Student: The target is a radical SAM protein from Thermotogota.

Target sequence: MVFVDPSGTIPISLTGKFCHMNCAHCGGHYLSHMKTLREMDQLAKEGRRSFLISGGLEEDFLVPFRKHLHQLRYLKETYELSYNFHVGFPQSPVIELEGLADVVSFDFFADPKVMEAVYGFSVEPTKLLDAIARTRVVAVPHITVGILEGHISHEYEALKMLSERFNVVVLNVFVPTPGTKFSQALPPDLLQVKELFSYAAENFEHVILGCMQPRGEYRRSLQQSVKDFVSVIVKPVFKVDFDFKGCCALWLAKSKVEVVKHVR

Starting nanobody sequence: EVQLVESGGGLVQPGGSLTLSCAASGFVFEINIMAWYRQAPGKKRELVAAISLRGRTQYMDSVKGRFTISRDNAKNSVYLQMNSLRAEDTAVYYCARIILGTGRPDSWGQGTLVTVSS

Predicted starting complex, target first:
Amino acid sequence: MVFVDPSGTIPISLTGKFCHMNCAHCGGHYLSHMKTLREMDQLAKEGRRSFLISGGLEEDFLVPFRKHLHQLRYLKETYELSYNFHVGFPQSPVIELEGLADVVSFDFFADPKVMEAVYGFSVEPTKLLDAIARTRVVAVPHITVGILEGHISHEYEALKMLSERFNVVVLNVFVPTPGTKFSQALPPDLLQVKELFSYAAENFEHVILGCMQPRGEYRRSLQQSVKDFVSVIVKPVFKVDFDFKGCCALWLAKSKVEVVKHVR
Amino acid sequence: EVQLVESGGGLVQPGGSLTLSCAASGFVFEINIMAWYRQAPGKKRELVAAISLRGRTQYMDSVKGRFTISRDNAKNSVYLQMNSLRAEDTAVYYCARIILGTGRPDSWGQGTLVTVSS
Repeated sequence: MVFVDPSGTIPISLTGKFCHMNCAHCGGHYLSHMKTLREMDQLAKEGRRSFLISGGLEEDFLVPFRKHLHQLRYLKETYELSYNFHVGFPQSPVIELEGLADVVSFDFFADPKVMEAVYGFSVEPTKLLDAIARTRVVAVPHITVGILEGHISHEYEALKMLSERFNVVVLNVFVPTPGTKFSQALPPDLLQVKELFSYAAENFEHVILGCMQPRGEYRRSLQQSVKDFVSVIVKPVFKVDFDFKGCCALWLAKSKVEVVKHVR
Repeated sequence: EVQLVESGGGLVQPGGSLTLSCAASGFVFEINIMAWYRQAPGKKRELVAAISLRGRTQYMDSVKGRFTISRDNAKNSVYLQMNSLRAEDTAVYYCARIILGTGRPDSWGQGTLVTVSS
């Protein structure tokens, strides 16, 4: 069991607090806690080395990383930085990230109708997977369990589709978003979550409990319920030494774990 | 494409009742949050009532106990039962789809006018 402290990776928004799509991905709330690209420059000078590159999505369903490639590449080379890119939903290969991204994280929806309910837009899941597959990067799939108001919907189909291509999956557990009238949504039922993690453990070499976990007693019960099905716990509620300080996707990129399956 | 079509508005006396209907198409109705908004002349559009995919409801304070939002997933329809109507309820009423992630509308109907007058 690997225990990860994600505070070692600093989240950067390339769009500041602005999200052009005004979608659930950013909603504006998550961006307010991220540092800027200018702040990243100063943090790198101060010795920080690990960064999550993200931001608000534009109409092409991507964070506009392309206009910042020169600066990002310069900083990476100058300070030997590590980058996790979480840039949205590519519809074609993102070859500009080859040699720049140490890892690419992406959220996955098996059902475009569920994605539309959550974000107000959708992409074809196979088109996204093909775009990722044609990009020479370490890419880590993420699923948010219970994203439809705590209800299990597309998650089993998502696991099935991802298991055909990946040995690893990050499972986040839905946290109701603050500041909405429906922010009082219940987290997913723990028995249903446990069953989903058990299914994932049968179909993936490594299952990771990601950093999105409801707080309080739910988090303690969650970690206890799924500990036998996961290889990695982010933000353990137990008193343990951390094996890695940084995001779990960067841990995967630096490990010998084979993230992508060889086609047989 | 998303389409929302309201009906059932009209002129009614204070204390009267109306039922508004909204027929939805172009999306999977049963997994979306649906809502009614209203806009009185010279005022901002405001949320009246909302109903989630799991049937949770919310109401603005001034309509609570008088208005009831409901949905019929088999008919792709959302309803607003308005009872004990007051002059202050006079507005154009809009059906909306609310995005789960932001709690904000992304699609609107054309609206139906409700006039409460003696």

All structures and binding outcomes here are computed predictions, not measurements.

The first round is L100R+G101L. Binder L100 touches target A117, V118 and L148, and the backbones of L100 and G101 hydrogen-bond to A117 and V118 respectively. Is the variant predicted to hold on more tightly?

Tutor: Seemingly not; its grip loosens. L101 adds packing against target V118 and Y119, while R100 reaches E149 but loses A117. A charge probably suits that nonpolar patch poorly.

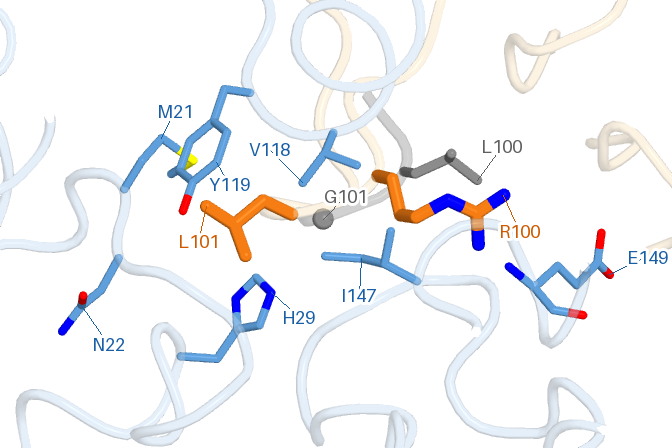
L100R+G101L near target V118, Y119 and E149, with old side chains gray, new ones orange and target residues blue. In every panel, a dashed line is a polar contact in that particular model; the text follows the consensus of the predictions, so the two can differ.

Student: In G101L+R104H+D106S, G101 bonds to target V118, R104 hydrogen-bonds to N22, and D106 grazes G120. Does predicted affinity go up or down?

Tutor: Up, making this the working design. H104 and S106 make no lasting contact, while L101 keeps the backbone bond and lies against target V118 and Y119. That hydrophobic packing plausibly helps, though no substitution is isolated.

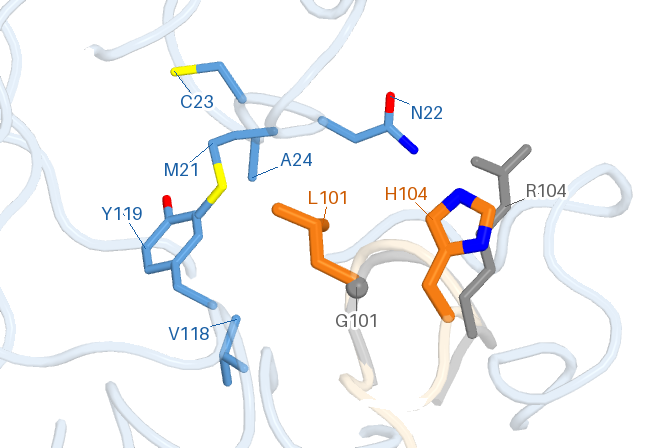
G101L+R104H near target N22, V118 and Y119.

Student: I98 only brushes target A117, and H104 has no steady partner. Is modelled binding diminished by I98L+H104R?

Tutor: No, it is enhanced, and both carry forward. L98 and R104 engage the target no more than their predecessors, so the contacts don't explain the gain.

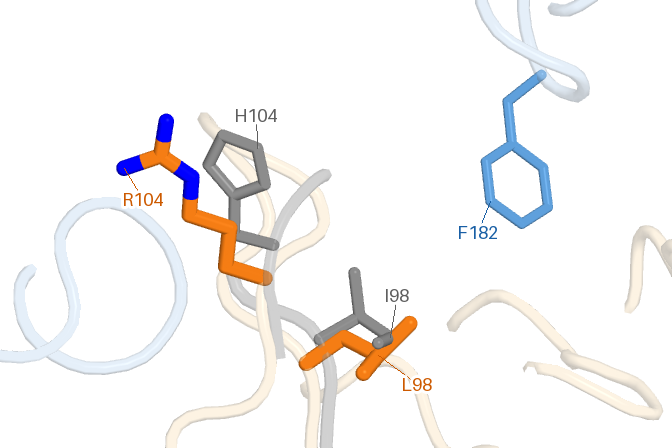
I98L+H104R, shown with target F182.

Student: I99 rests against target Y119 and G120, and L101 against H20, V118 and Y119. Should I99L+L101F grip more tightly?

Tutor: Seemingly not; the predicted grip loosens. L99 loses target G120, and F101 shifts to A24, Y30, F174 and M212, trading its V118 bond for one to T177. The ring may be too bulky for leucine's place.

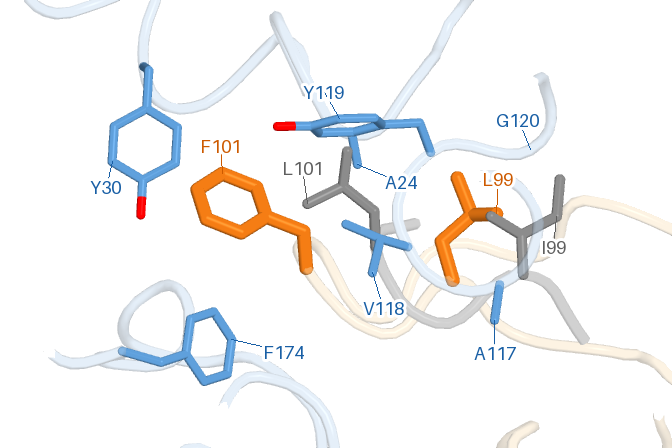
I99L+L101F near target A24, Y30, Y119 and F174.

Student: I31 touches target V114, A117 and L148, Q58 touches K181, and R97 forms a salt bridge with E116. Which way does I31E+Q58D+R97K push computed affinity?

Tutor: Far down. K97 keeps the bridge, but E31 retains only target L148, and D58 scarcely reaches K181. Putting a carboxylate against the nonpolar patch at position 31 is a likely cost.

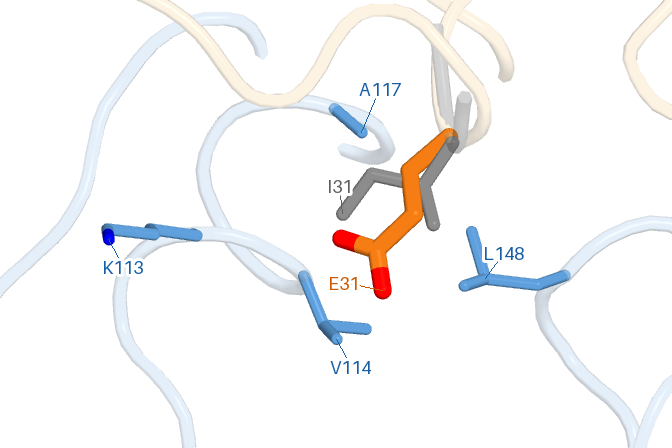
I31E near target K113, V114, A117 and L148.

Student: E30 has no stable contact, R54 hydrogen-bonds to target E149, and L100 touches V118 and L148. Does E30D+R54E+L100I diminish predicted binding?

Tutor: No, it is about the same, and the working design stays. D30 remains unengaged, and I100 keeps the backbone bond to target A117 but loses L148. Binder S52 and E54 lack the earlier bonds to E149, though E54 gains one to target H151, which may compensate.

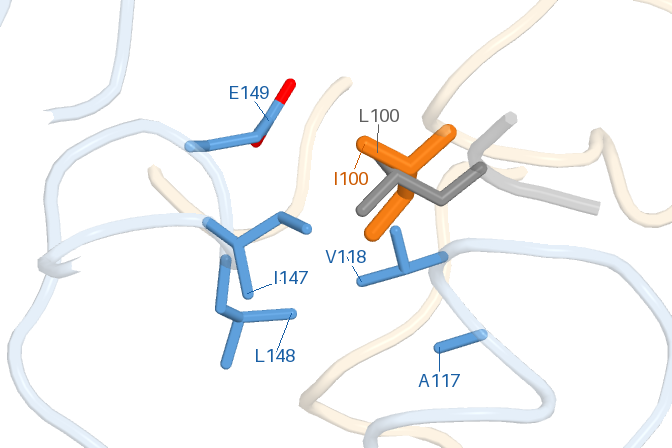
L100I near target A117, V118 and L148.

Student: R54G+R97G removes side chains that engage target E149 and E116. Is the modelled hold tighter?

Tutor: No, much looser. G54 only skims the target, the E116 bridge disappears, and binder N32 and S52 lose their links to target A117 and E149. Lost polar contacts and glycine's flexibility probably both matter.

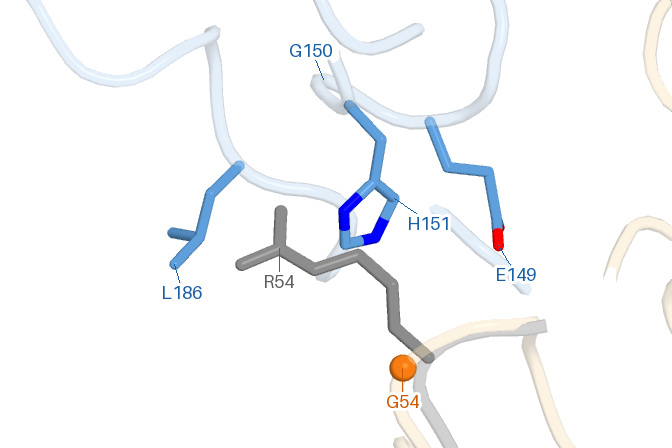
R54G near target E149, G150 and H151.

Student: L53 lies against target L148 and E149, beside R54 and its bonds to E149. Does L53F+R54K move expected affinity up or down?

Tutor: Down. Both new residues touch target H151, but K54 makes no hydrogen bond to E149. Since an earlier variant tolerates losing those bonds, the larger ring at 53 may share the blame.

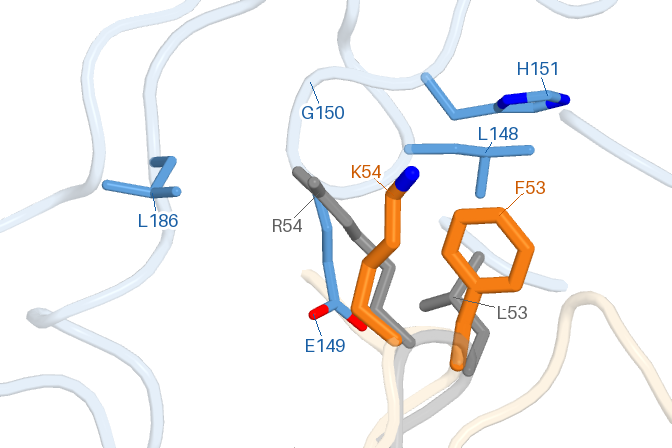
L53F+R54K near target L148, E149 and H151.

Student: Q58 meets target K181, and I99 meets Y119 and G120. Is predicted binding diminished in Q58E+I99V?

Tutor: No, it is roughly unchanged, and neither is kept. E58 moves to target F182. V99 preserves both contacts, perhaps because valine branches near the backbone as isoleucine does.

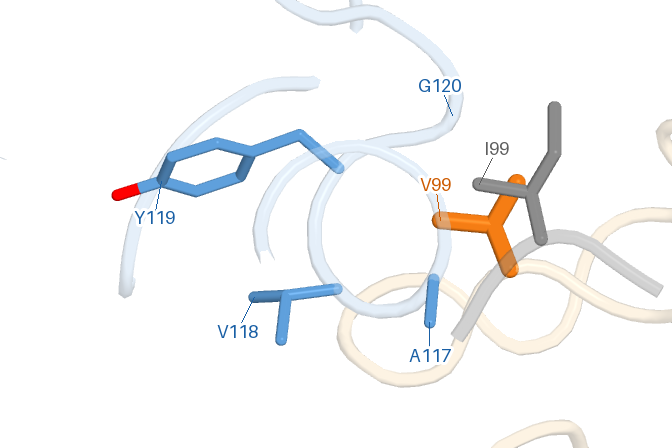
I99V near target Y119 and G120.

Student: V28 touches target K113, while S106 has no regular partner. Is V28D+S106L expected to hold more tightly?

Tutor: Seemingly yes, and it becomes the working design. D28 sits against target K113, and L106 now reaches G120. Charge attraction, extra packing or both could account for it.

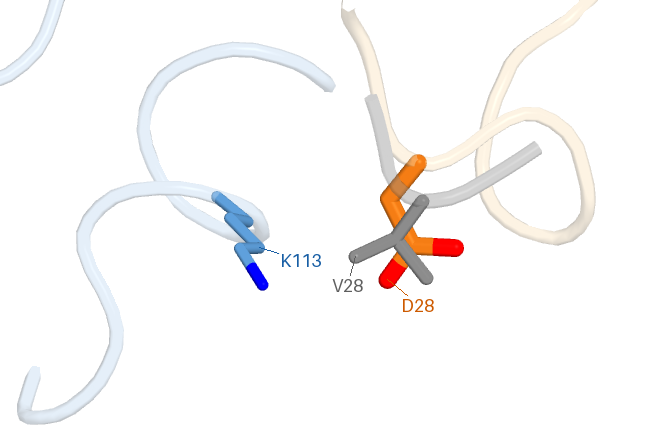
V28D beside target K113.

Student: I31 touches target K113, V114, A117 and L148; R54 bonds to E149; L101 touches V118, Y119 and F174. Where does I31W+R54H+L101W send predicted affinity?

Tutor: Sharply down. W31 keeps only target L148, H54 retains one bond to E149, and W101 exchanges F174 for N22, C23 and A24. The tryptophans may be too large for sites that fit aliphatic side chains.

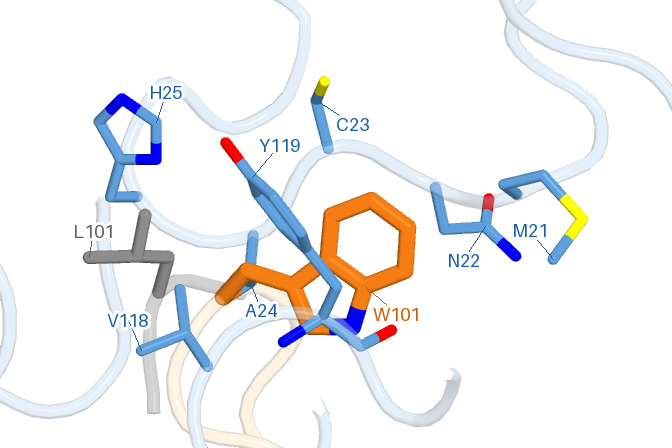
L101W near target N22, C23, A24, V118 and Y119.

Student: R56 forms a salt bridge with target E149 and touches F182, Q58 meets K181, and R104 is unengaged. Does R56S+Q58E+R104K diminish computed binding?

Tutor: No, it stays similar, so the working design stands. S56 keeps only target F182, while E58 hydrogen-bonds to the F182 backbone and K104 to N22, possibly offsetting the lost bridge.

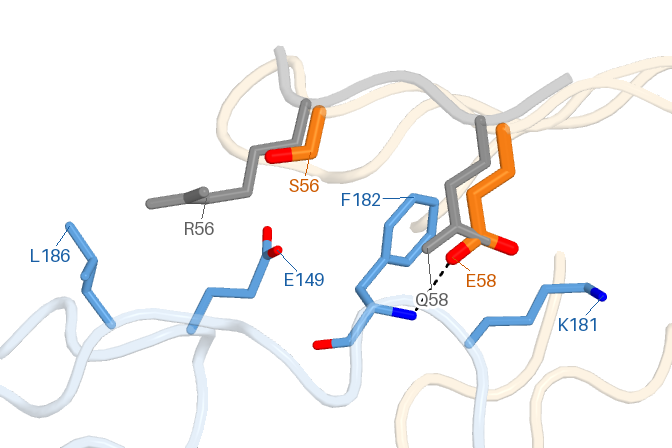
R56S+Q58E near target E149, K181 and F182.

Student: R56G+T102I changes that same arginine and a threonine grazing target N22, C23 and T180. Is the predicted grip tighter?

Tutor: No, far looser, and the binder has no reliable placement from which to read contacts. Serine's tolerance at 56 in the previous round suggests that more than the lost bridge is involved.

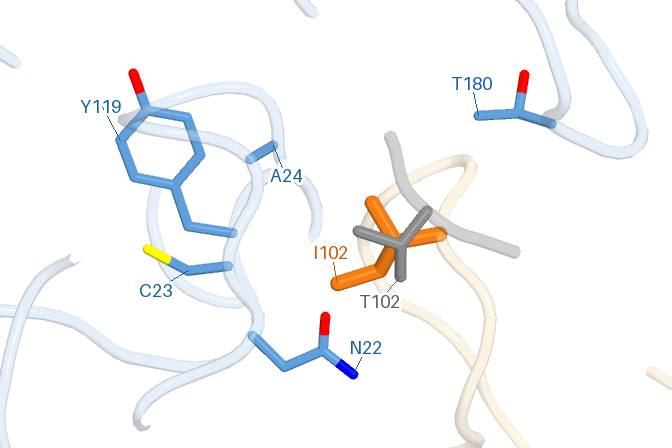
T102I overlaid on the working design's pose, near target N22, C23 and T180.

Student: L53 contacts target L148 and E149, while R104 lacks a steady partner. Does L53V+R104N raise or lower modelled affinity?

Tutor: It lowers it greatly, leaving the binding position uncertain. Valine might be too short to cover target L148, but that is conjecture.

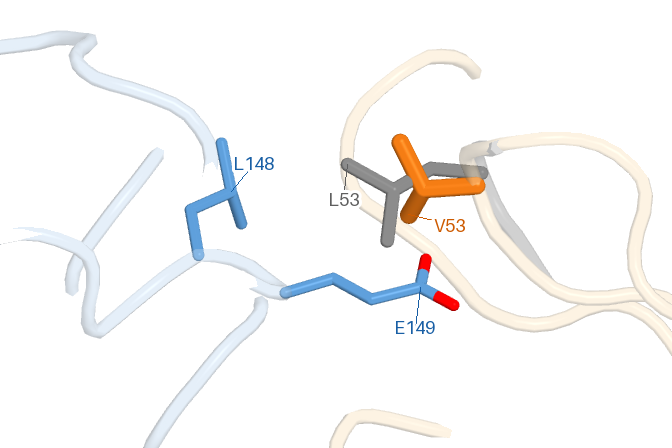
L53V overlaid on the working design's pose, near target L148 and E149.

Student: I31L+R56S alters the isoleucine on target K113, V114, A117 and L148, and the arginine bridging to E149. Is predicted binding diminished?

Tutor: Yes, diminished. L31 loses target A117 and L148, S56 hardly reaches E149 or F182, and binder L101 loses target F174. Isoleucine's shape seems to matter, although the missing bridge may contribute.

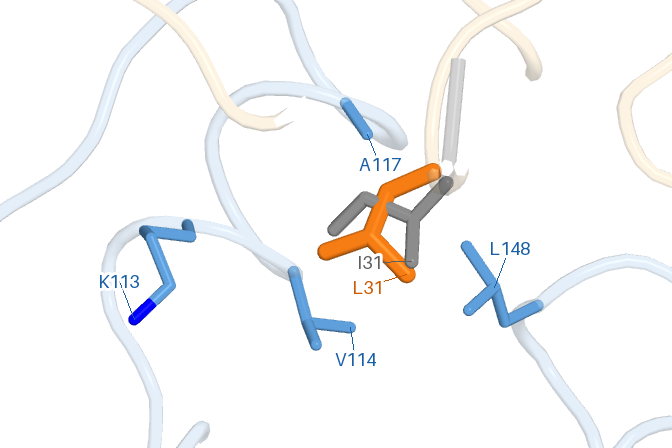
I31L near target K113, V114, A117 and L148.

Student: S52 and L53 both hydrogen-bond to target E149, and touch F182 and L148 respectively. Does S52K+L53D hold more tightly in the prediction?

Tutor: Seemingly not; its grip is far weaker, with no dependable pose. Lysine may crowd serine's small space, and aspartate may repel target E149.

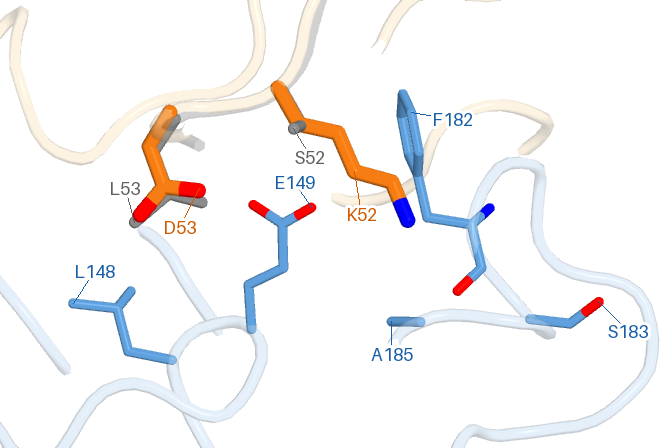
S52K+L53D overlaid on the working design's pose, near target L148, E149 and F182.

Student: R54 bonds to target E149, and L98 brushes A117. Does R54Y+L98T push expected affinity up or down?

Tutor: Steeply down. The binder cannot be placed with confidence, so contacts offer no explanation. Perhaps a hydrophobic residue at 98 supports the binder's CDR3 loop.

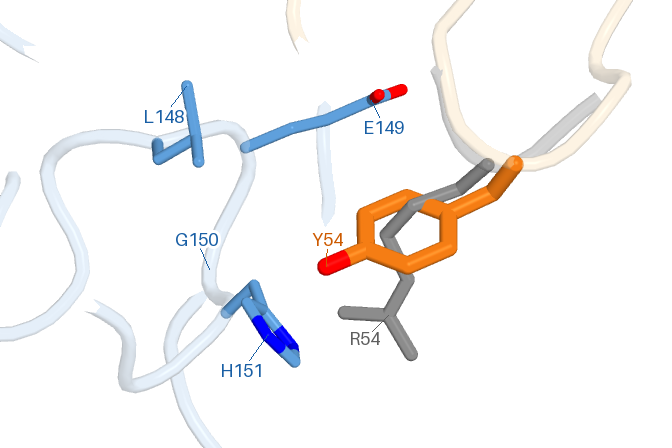
R54Y overlaid on the working design's pose, near target E149 and H151.

Student: Which design ranks highest overall?

Tutor: The one carrying V28D+I98L+G101L+D106L, numbered sequentially along the chain. It is predicted to bind far better than the start, with a confidently modelled interface.

Its sequence: EVQLVESGGGLVQPGGSLTLSCAASGFDFEINIMAWYRQAPGKKRELVAAISLRGRTQYMDSVKGRFTISRDNAKNSVYLQMNSLRAEDTAVYYCARLILLTGRPLSWGQGTLVTVSS

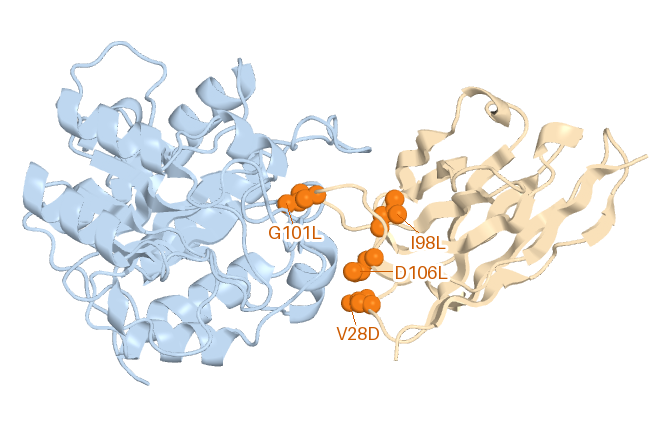
The final complex, with the target pale blue, the binder pale orange and side chains differing from the start as orange spheres.

Student: What does this target want from a binder?

Tutor: The predictions favor medium-sized aliphatic side chains on its nonpolar surface: binder I31 against target V114, A117 and L148, binder L53 against L148, and isoleucine or valine at 99 against Y119. Binder L100 and L101 combine such packing with backbone bonds to target A117 and V118.

Around that core, they favor binder R97 paired with target E116, and binder S52, R54 and R56 around target E149, though 54 and 56 tolerate some replacements. At the edges, the preferred design sets aspartate at 28 beside target K113 and leucine at 106 against G120.

They disfavor variants with charges at 31, 53 or 100, aromatic rings at 31, 53 or 101, or glycines replacing the interface arginines. Because the substitutions come in groups, each single-position preference remains an inference.